Designing a nanobody against RsfS

The target is ribosomal silencing factor RsfS from Aureispira: MSNKNIAFQKNAPHPSVLNNLIIDAIQDNKGKDIALFDMRHLEEASSDFFIICSGNSKTQISGIIKNIEQRVYETLNIRPNHSEGQQANWMLVDYFSVIVHIFSREKRAFYNLDDLWSDAKITKYDDKD

The starting nanobody, numbered sequentially, is: EVKLVESGGGLVQPGGSLRLSCAASGSTLSFAKMGWYRQTPGKQRDLVADIKLGGSTNYGDSVKGRFTISRDNTKNTVYLQMNSLKPEDTAVYYCYGRNAYLHEYWGQGTQVTVSS

Folding the sequences together gives this model.
């Protein structure tokens, strides 16, 4: 099974400005169970990072995505390369260097991303109260 | 669009070996996981083996120690080395992959028959 080298830290350093903005936007919209997957040591990975979080409702999941896109555009003048979603129970946005997935808790458990990406270095972030 | 194409199936005697290959084409995304399932008529597809982008593997209980999965990430290709084959390994073997967007893809299958 995977090496559960998961670091749980408040205010952990983010690897890049883009990742910082994404994580902050998720936290501001009360996204839960935030994890950063560092893929940089894996040859031929499509992205350097993978960020996942959970939302409690379709409205919250949509709001998290909108806030991410707004904050990233306002600060870095960057738009997503791609985005898609399944009826707001699962949505993704791809910024080339990082792919963000936002799930309902049911969809997150179903896809079991901690196992799927267990070869990554995983950092978990505190929920914002 | 995205296609998974299996090769290497065929007829082999018990105790023999086969090597399956599966090449993915038409994908701009890496596969987080690639692998093999097998199916006999009237039964569900069973996991044979899978392998993650970083090399971590998972095997079905009935093939542990006899089969070895590997992948070449630069070619988007997964391999299954099948040794010490038994008649109960006879099945259609399906390549499968799940990409970075969590989309699933299946090959059309290749027949493996172990018979004297």
């Amino acid at each position: 099974m995977s090496n559960k080298n998961i670091a749980f830290q408040k205010n952990a350093p983010h690897p890049s400005v883009l990742n910082n903005l994404i994580i902050d936007a998720i936290q501001d919209n009360k996204g839960k169970d935030i994890a950063l997957f560092d893929m940089r040591h894996l040859e031929e990975a499509s992205s350097d990072f993978f960020i996942i979080c959970s939302g409690n409702s379709k409205t919250q999941i949509s709001g998290i995505i909108k806030n991410i896109e707004q904050r990233v555009y306002e600060t870095l003048n960057i738009r997503p390369n791609h985005s898609e979603g399944q009826q707001a129970n699962w949505m993704l946005v791809d910024y080339f260097s990082v792919i963000v997935h936002i799930f309902s808790r049911e969809k997150r458990a179903f896809y079991n991303l901690d196992d799927l990406w267990s070869d990554a270095k995983i950092t978990k972030y505190d929920d914002k109260d | 669009e995205v296609k998974l194409v299996e090769s290497g199936g065929g007829l082999v005697q018990p105790g023999g070996s086969l090597r399956l290959s599966c090449a993915a084409s038409g994908s701009t995304l890496s596969f987080a996981k690639m692998g093999w399932y097998r199916q006999t008529p009237g039964k569900q597809r069973d996991l044979v083996a899978d392998i993650k982008l970083g090399g971590s593997t998972n095997y079905g209980d009935s093939v542990k120690g006899r089969f070895t999965i590997s992948r070449d990430n630069t070619k988007n290709t997964v391999y299954l080395q099948m040794n010490s084959l038994k008649p109960e390994d006879t099945a259609v073997y399906y390549c499968y992959g799940r990409n970075a967007y969590l989309h699933e893809y299946w090959g059309q299958g290749t027949q493996v028959t172990v018979s004297s």

All structures and outcomes here are computed predictions, not measurements.

Problem 1. What happens to binding when the binder's CDR3 changes arginine 98 to glutamate, alanine 100 to glycine and tyrosine 101 to glutamate?

Solution. It likely drops sharply, with no reliable pose. Originally, Arg98 rests against target Tyr111 and Leu116, Ala100's backbone hydrogen-bonds to target His101, and Tyr101 packs against target His82, Leu92, Asp94 and Ile99, hydrogen-bonding to Asp94. Glutamate 101 may be repelled by that aspartate.

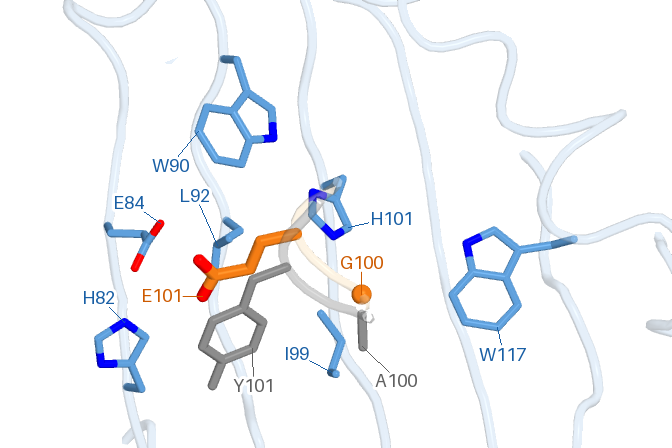
Tyrosine 101 to glutamate and alanine 100 to glycine, overlaid on the earlier pose near target Leu92 and His101 (old side chains gray, new orange, target blue). Here and below, any dashes link polar atoms that lie close in one sampled model; a bond that most other predictions lack is treated as absent in the text.

Problem 2. Does leucine 102 to isoleucine improve affinity?

Solution. Yes, predicted affinity improves, making this the baseline. Isoleucine keeps target Trp90, His101, Tyr111 and Leu113 and trades Phe103 for Trp117. Its earlier branching may suit this largely aromatic pocket.

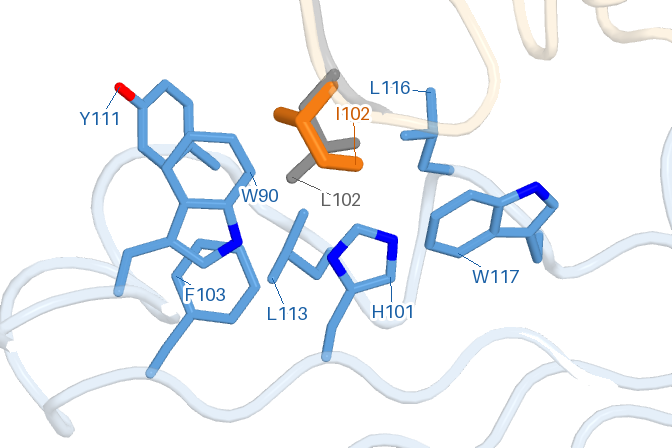
Leucine 102 to isoleucine, among target Trp90, Phe103 and Trp117.

Problem 3. How do leucine 29 to histidine and isoleucine 102 to glutamate affect binding?

Solution. Negatively, and strongly so in the prediction, which finds no convincing pose. Leu29, in CDR1, only grazes target Ser46, so burying a charge in Ile102's hydrophobic pocket is the likelier cause.

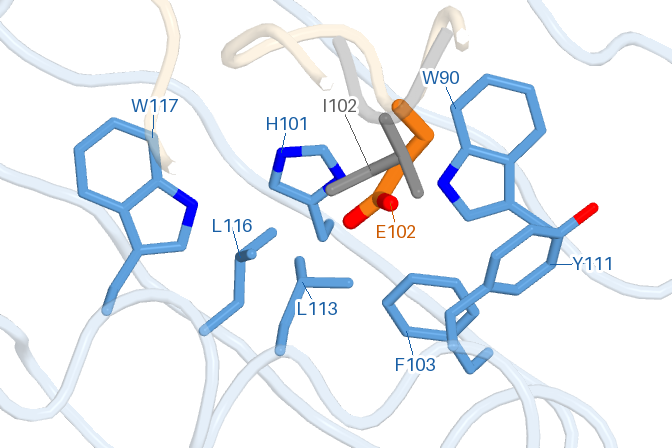
Isoleucine 102 to glutamate, near target Trp90 and Leu113.

Problem 4. What happens with glycine 54 to tryptophan, alanine 100 to methionine and tyrosine 101 to histidine?

Solution. Binding likely falls steeply, and the pose is uncertain. In the baseline, the backbone of CDR2's Gly54 hydrogen-bonds to target Asp119, and Ala100 touches target Phe50. Bulk may crowd either site, while histidine may fall short of Tyr101's contacts.

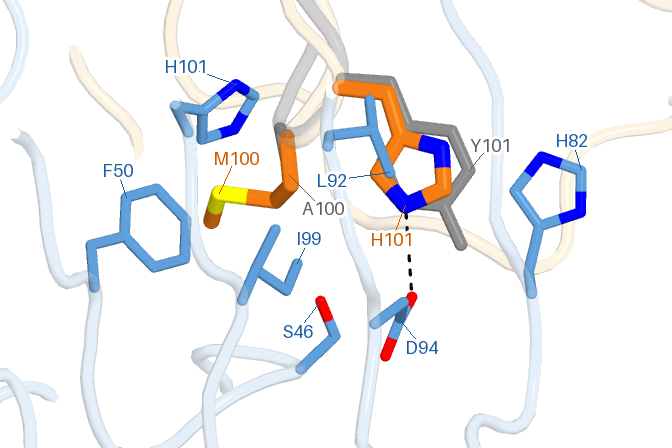
Tyrosine 101 to histidine and alanine 100 to methionine, near target Phe50 and Asp94.

Problem 5. Do leucine 29 to glutamine and alanine 32 to isoleucine improve affinity?

Solution. Yes, predicted affinity rises, and both enter the baseline. Gln29's amide hydrogen-bonds to target Ser46, while Ile32 offers more hydrophobic surface to alanine's partners, target Leu116 and Trp117. Either could be responsible. Binder Ile102 also picks up target Phe103.

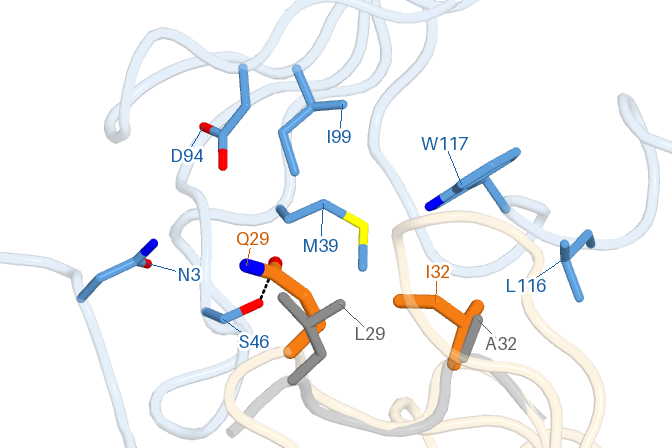
Alanine 32 to isoleucine and leucine 29 to glutamine, near target Trp117 and Ser46.

Problem 6. What is the effect of returning isoleucine 102 to leucine?

Solution. Negative, the prediction says. Leucine gains target Tyr111 but loses Leu113 and Trp117, again suggesting that shape matters here.

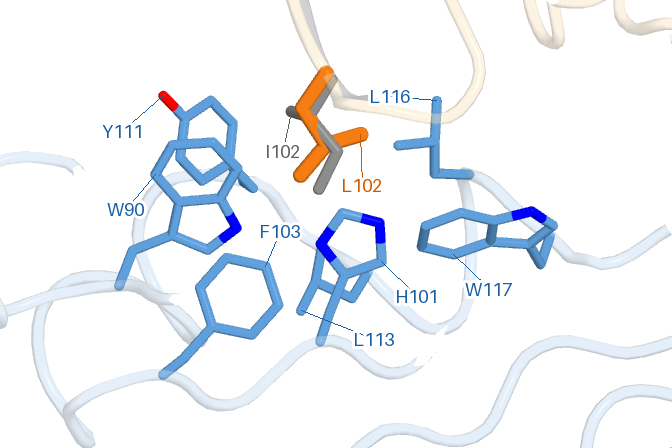
Isoleucine 102 to leucine, near target Tyr111, Leu113 and Trp117.

Problem 7. What happens with arginine 98 to leucine plus isoleucine 102 to leucine?

Solution. Binding likely stays put, so the baseline stands. Leu98 keeps target Leu116 but loses Tyr111, which Leu102 now touches. Binder Gln29 and Lys52 lose hydrogen bonds to target Ser46 and Asp115. Leu98 seems to offset Leu102's cost, though the contacts do not show how.

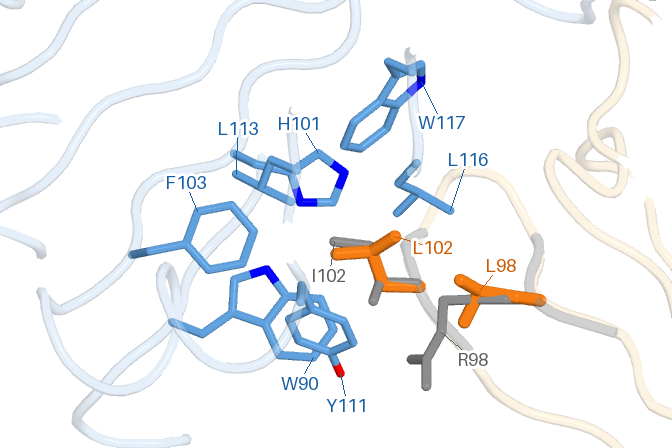
Isoleucine 102 to leucine and arginine 98 to leucine, near target Tyr111 and Leu116.

Problem 8. Do glycine 55 to lysine and isoleucine 102 to leucine improve affinity?

Solution. No, predicted affinity is steady, and neither is kept. Lys55 preserves glycine's backbone hydrogen bond to target Asp119. Leu102 holds target Trp117 this time, and binder Ile32 reaches target Phe50, perhaps balancing the same Gln29 and Lys52 losses.

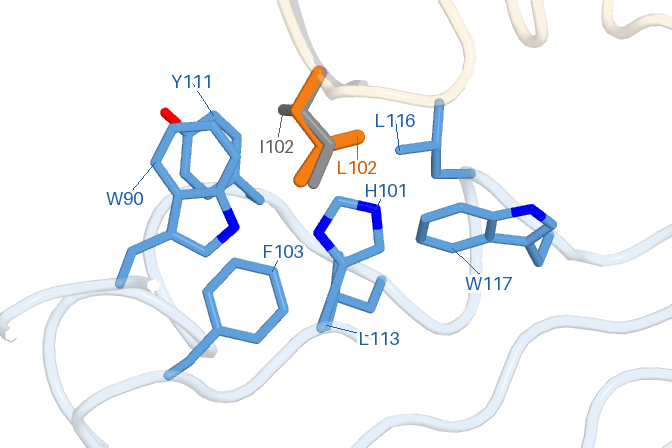
Isoleucine 102 to leucine, beside target Phe103 and Trp117.

Problem 9. How do serine 30 to phenylalanine and tyrosine 101 to histidine affect binding?

Solution. Negatively, by a wide predicted margin, with no dependable pose. Ser30 packs against target Ala45 and hydrogen-bonds to Ser46. Phenylalanine lacks its hydroxyl, and histidine again shortens Tyr101's reach, so both are suspect.

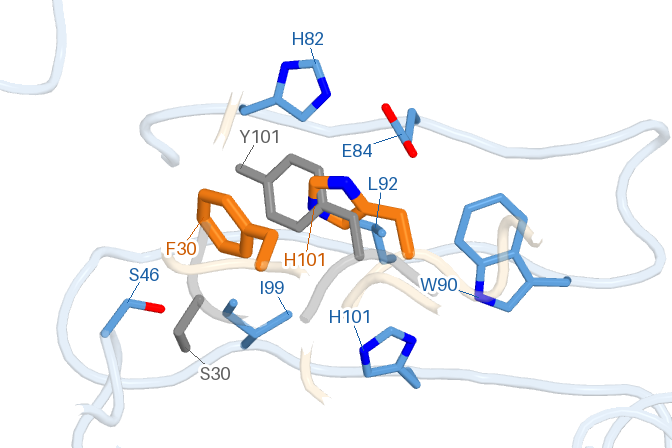
Tyrosine 101 to histidine and serine 30 to phenylalanine, near target His82 and Ser46.

Problem 10. What happens with glutamate 104 to aspartate?

Solution. Binding likely drops sharply. Glu104, in CDR3, has no lasting target contact, and the shorter aspartate merely brushes target Tyr111. The contacts do not explain this loss.

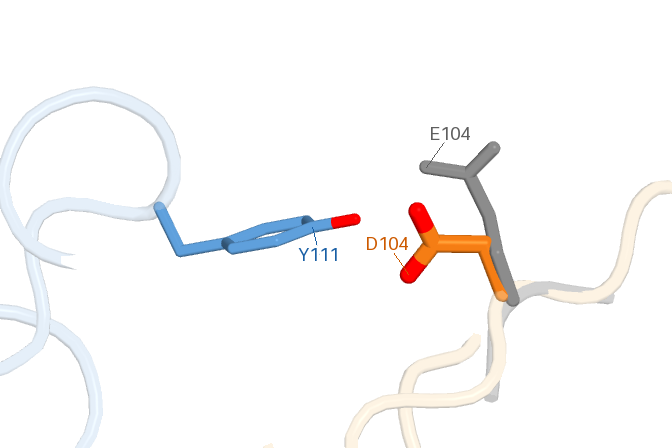
Glutamate 104 to aspartate, beside target Tyr111.

Problem 11. Does serine 30 to glycine improve affinity?

Solution. No, predicted affinity drops. Glycine loses serine's hold on target Ala45 and Ser46, and neighboring Gln29 also releases Ser46. Serine's hydroxyl probably helps fasten CDR1 to this loop.

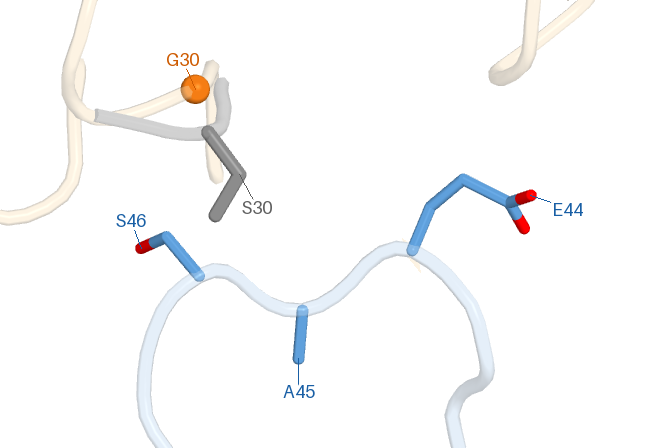
Serine 30 to glycine, beside target Glu44, Ala45 and Ser46.

Problem 12. What is the effect of arginine 98 to leucine, isoleucine 102 to leucine and glutamate 104 to aspartate?

Solution. Neutral, as predicted, leaving the baseline unchanged. Contacts resemble trial 7, but Leu102 adds target Trp90 and binder Asn58 hydrogen-bonds to target Asp115. Asp104 stays clear of the target, and its earlier penalty appears to depend on context.

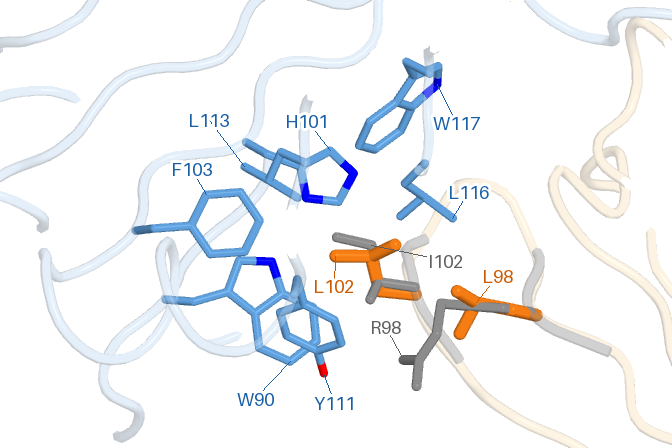
Isoleucine 102 to leucine and arginine 98 to leucine, near target Trp90 and Leu116.

Problem 13. What happens with lysine 33 to leucine, arginine 98 to leucine and histidine 103 to asparagine?

Solution. Binding likely goes down. Both leucines still meet target Leu116, though Leu98 loses Tyr111. Asn103 gives up histidine's hydrogen bond to target Glu84. That loss may matter, as may removing positive charges near an acidic surface.

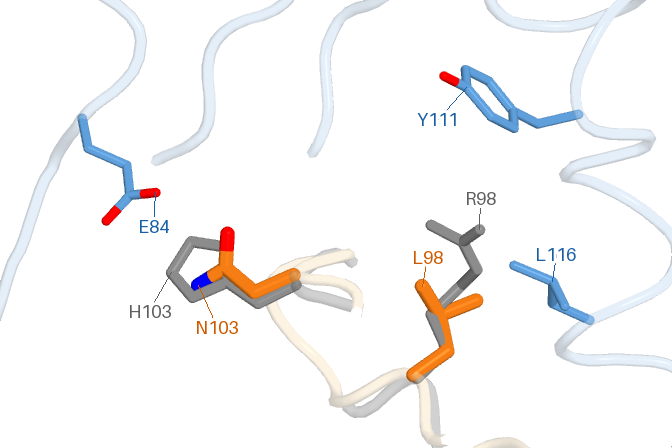
Arginine 98 to leucine and histidine 103 to asparagine, near target Leu116 and Glu84.

Problem 14. Do isoleucine 32 to leucine, glycine 55 to lysine and glutamate 104 to aspartate improve affinity?

Solution. Yes, predicted affinity improves, and all three join the baseline. Leu32 adds target Phe50 to Leu116 and Trp117, and binder Ile102 gains Leu116. Lys55 only skims target Asp119, losing the backbone bond, and Asp104 stays out of contact. Binder Asn73 gains a hydrogen bond to target Glu43, while Gln29 and Lys52 lose some. Better hydrophobic packing may outweigh those losses, but no mutation earns sole credit.

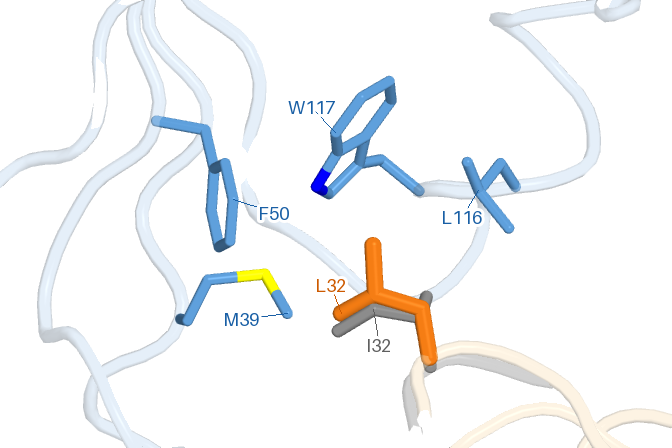
Isoleucine 32 to leucine, among target Phe50, Leu116 and Trp117.

Problem 15. How do serine 30 to aspartate, lysine 52 to glycine and tyrosine 101 to glutamine affect binding?

Solution. Negatively: the predicted loss is large, and no trustworthy pose emerges. Asp30 brings negative charge near target Glu44, Gly52 cannot form lysine's salt bridge with target Asp115, and Gln101 lacks an aromatic ring. Any could contribute.

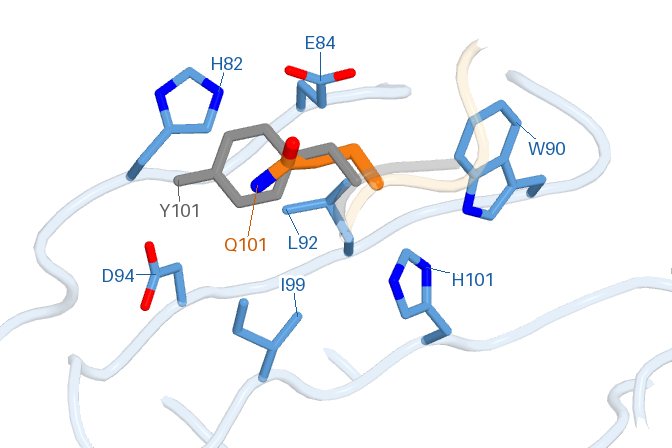
Tyrosine 101 to glutamine, overlaid on the earlier pose near target Leu92 and Asp94.

Problem 16. What happens with leucine 53 to glycine and glycine 54 to histidine?

Solution. Binding likely falls steeply. Gly53 loses leucine's packing on target Ala45, and His54 loses the backbone bond to target Asp119. Framework residues Asn73 and Thr74 also lose contacts with target Glu43 and Glu44, respectively. The CDR2 turn may need glycine's flexibility at 54.

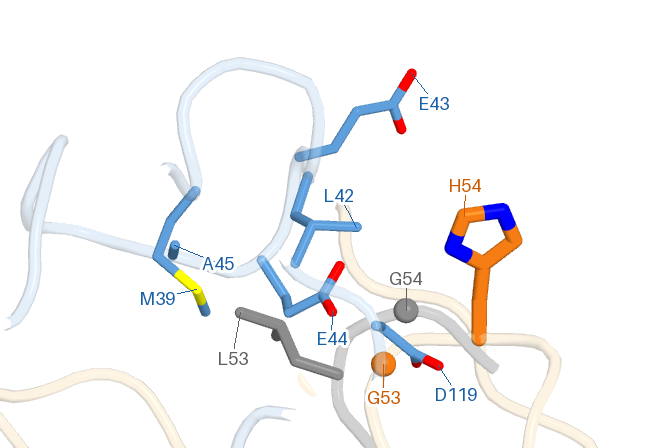
Leucine 53 to glycine and glycine 54 to histidine, near target Glu44, Ala45 and Asp119.

The best design comes from trial 14 and carries Gln29, Leu32, Lys55, Ile102 and Asp104. It has a confident modelled interface and is predicted to bind far better than the start.

Its sequence is: EVKLVESGGGLVQPGGSLRLSCAASGSTQSFLKMGWYRQTPGKQRDLVADIKLGKSTNYGDSVKGRFTISRDNTKNTVYLQMNSLKPEDTAVYYCYGRNAYIHDYWGQGTQVTVSS

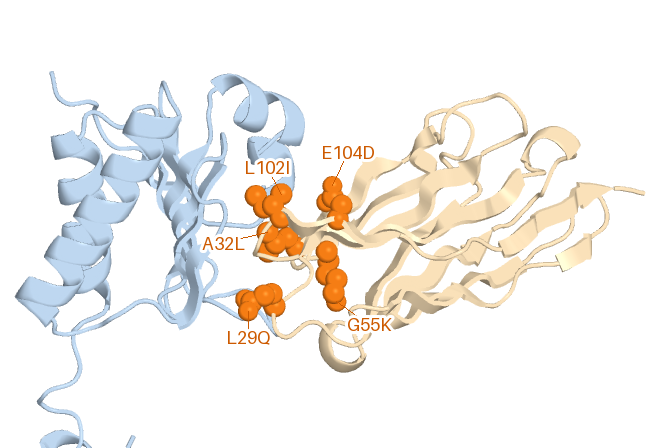
The final complex, with the target pale blue, the binder pale orange and mutated side chains as orange spheres.

The predictions favor branched hydrophobic side chains at the center: binder Ile102 among target Trp90, His101, Phe103, Leu116 and Trp117, and binder Leu32 against target Phe50, Leu116 and Trp117. They also favor keeping binder Tyr101 beside target Leu92 and Asp94, although it was only ever replaced alongside other mutations.

Around that center, they favor polar partners: binder Ser30 for target Ser46, Lys52 for target Asp115, His103 for target Glu84, and Gly54's backbone for target Asp119. Of these, only Ser30 is tested alone. They disfavor combinations that put acids at binder positions 101 or 102, add bulk at 30, 54 or 100, or strip the side chains from 52 or 53.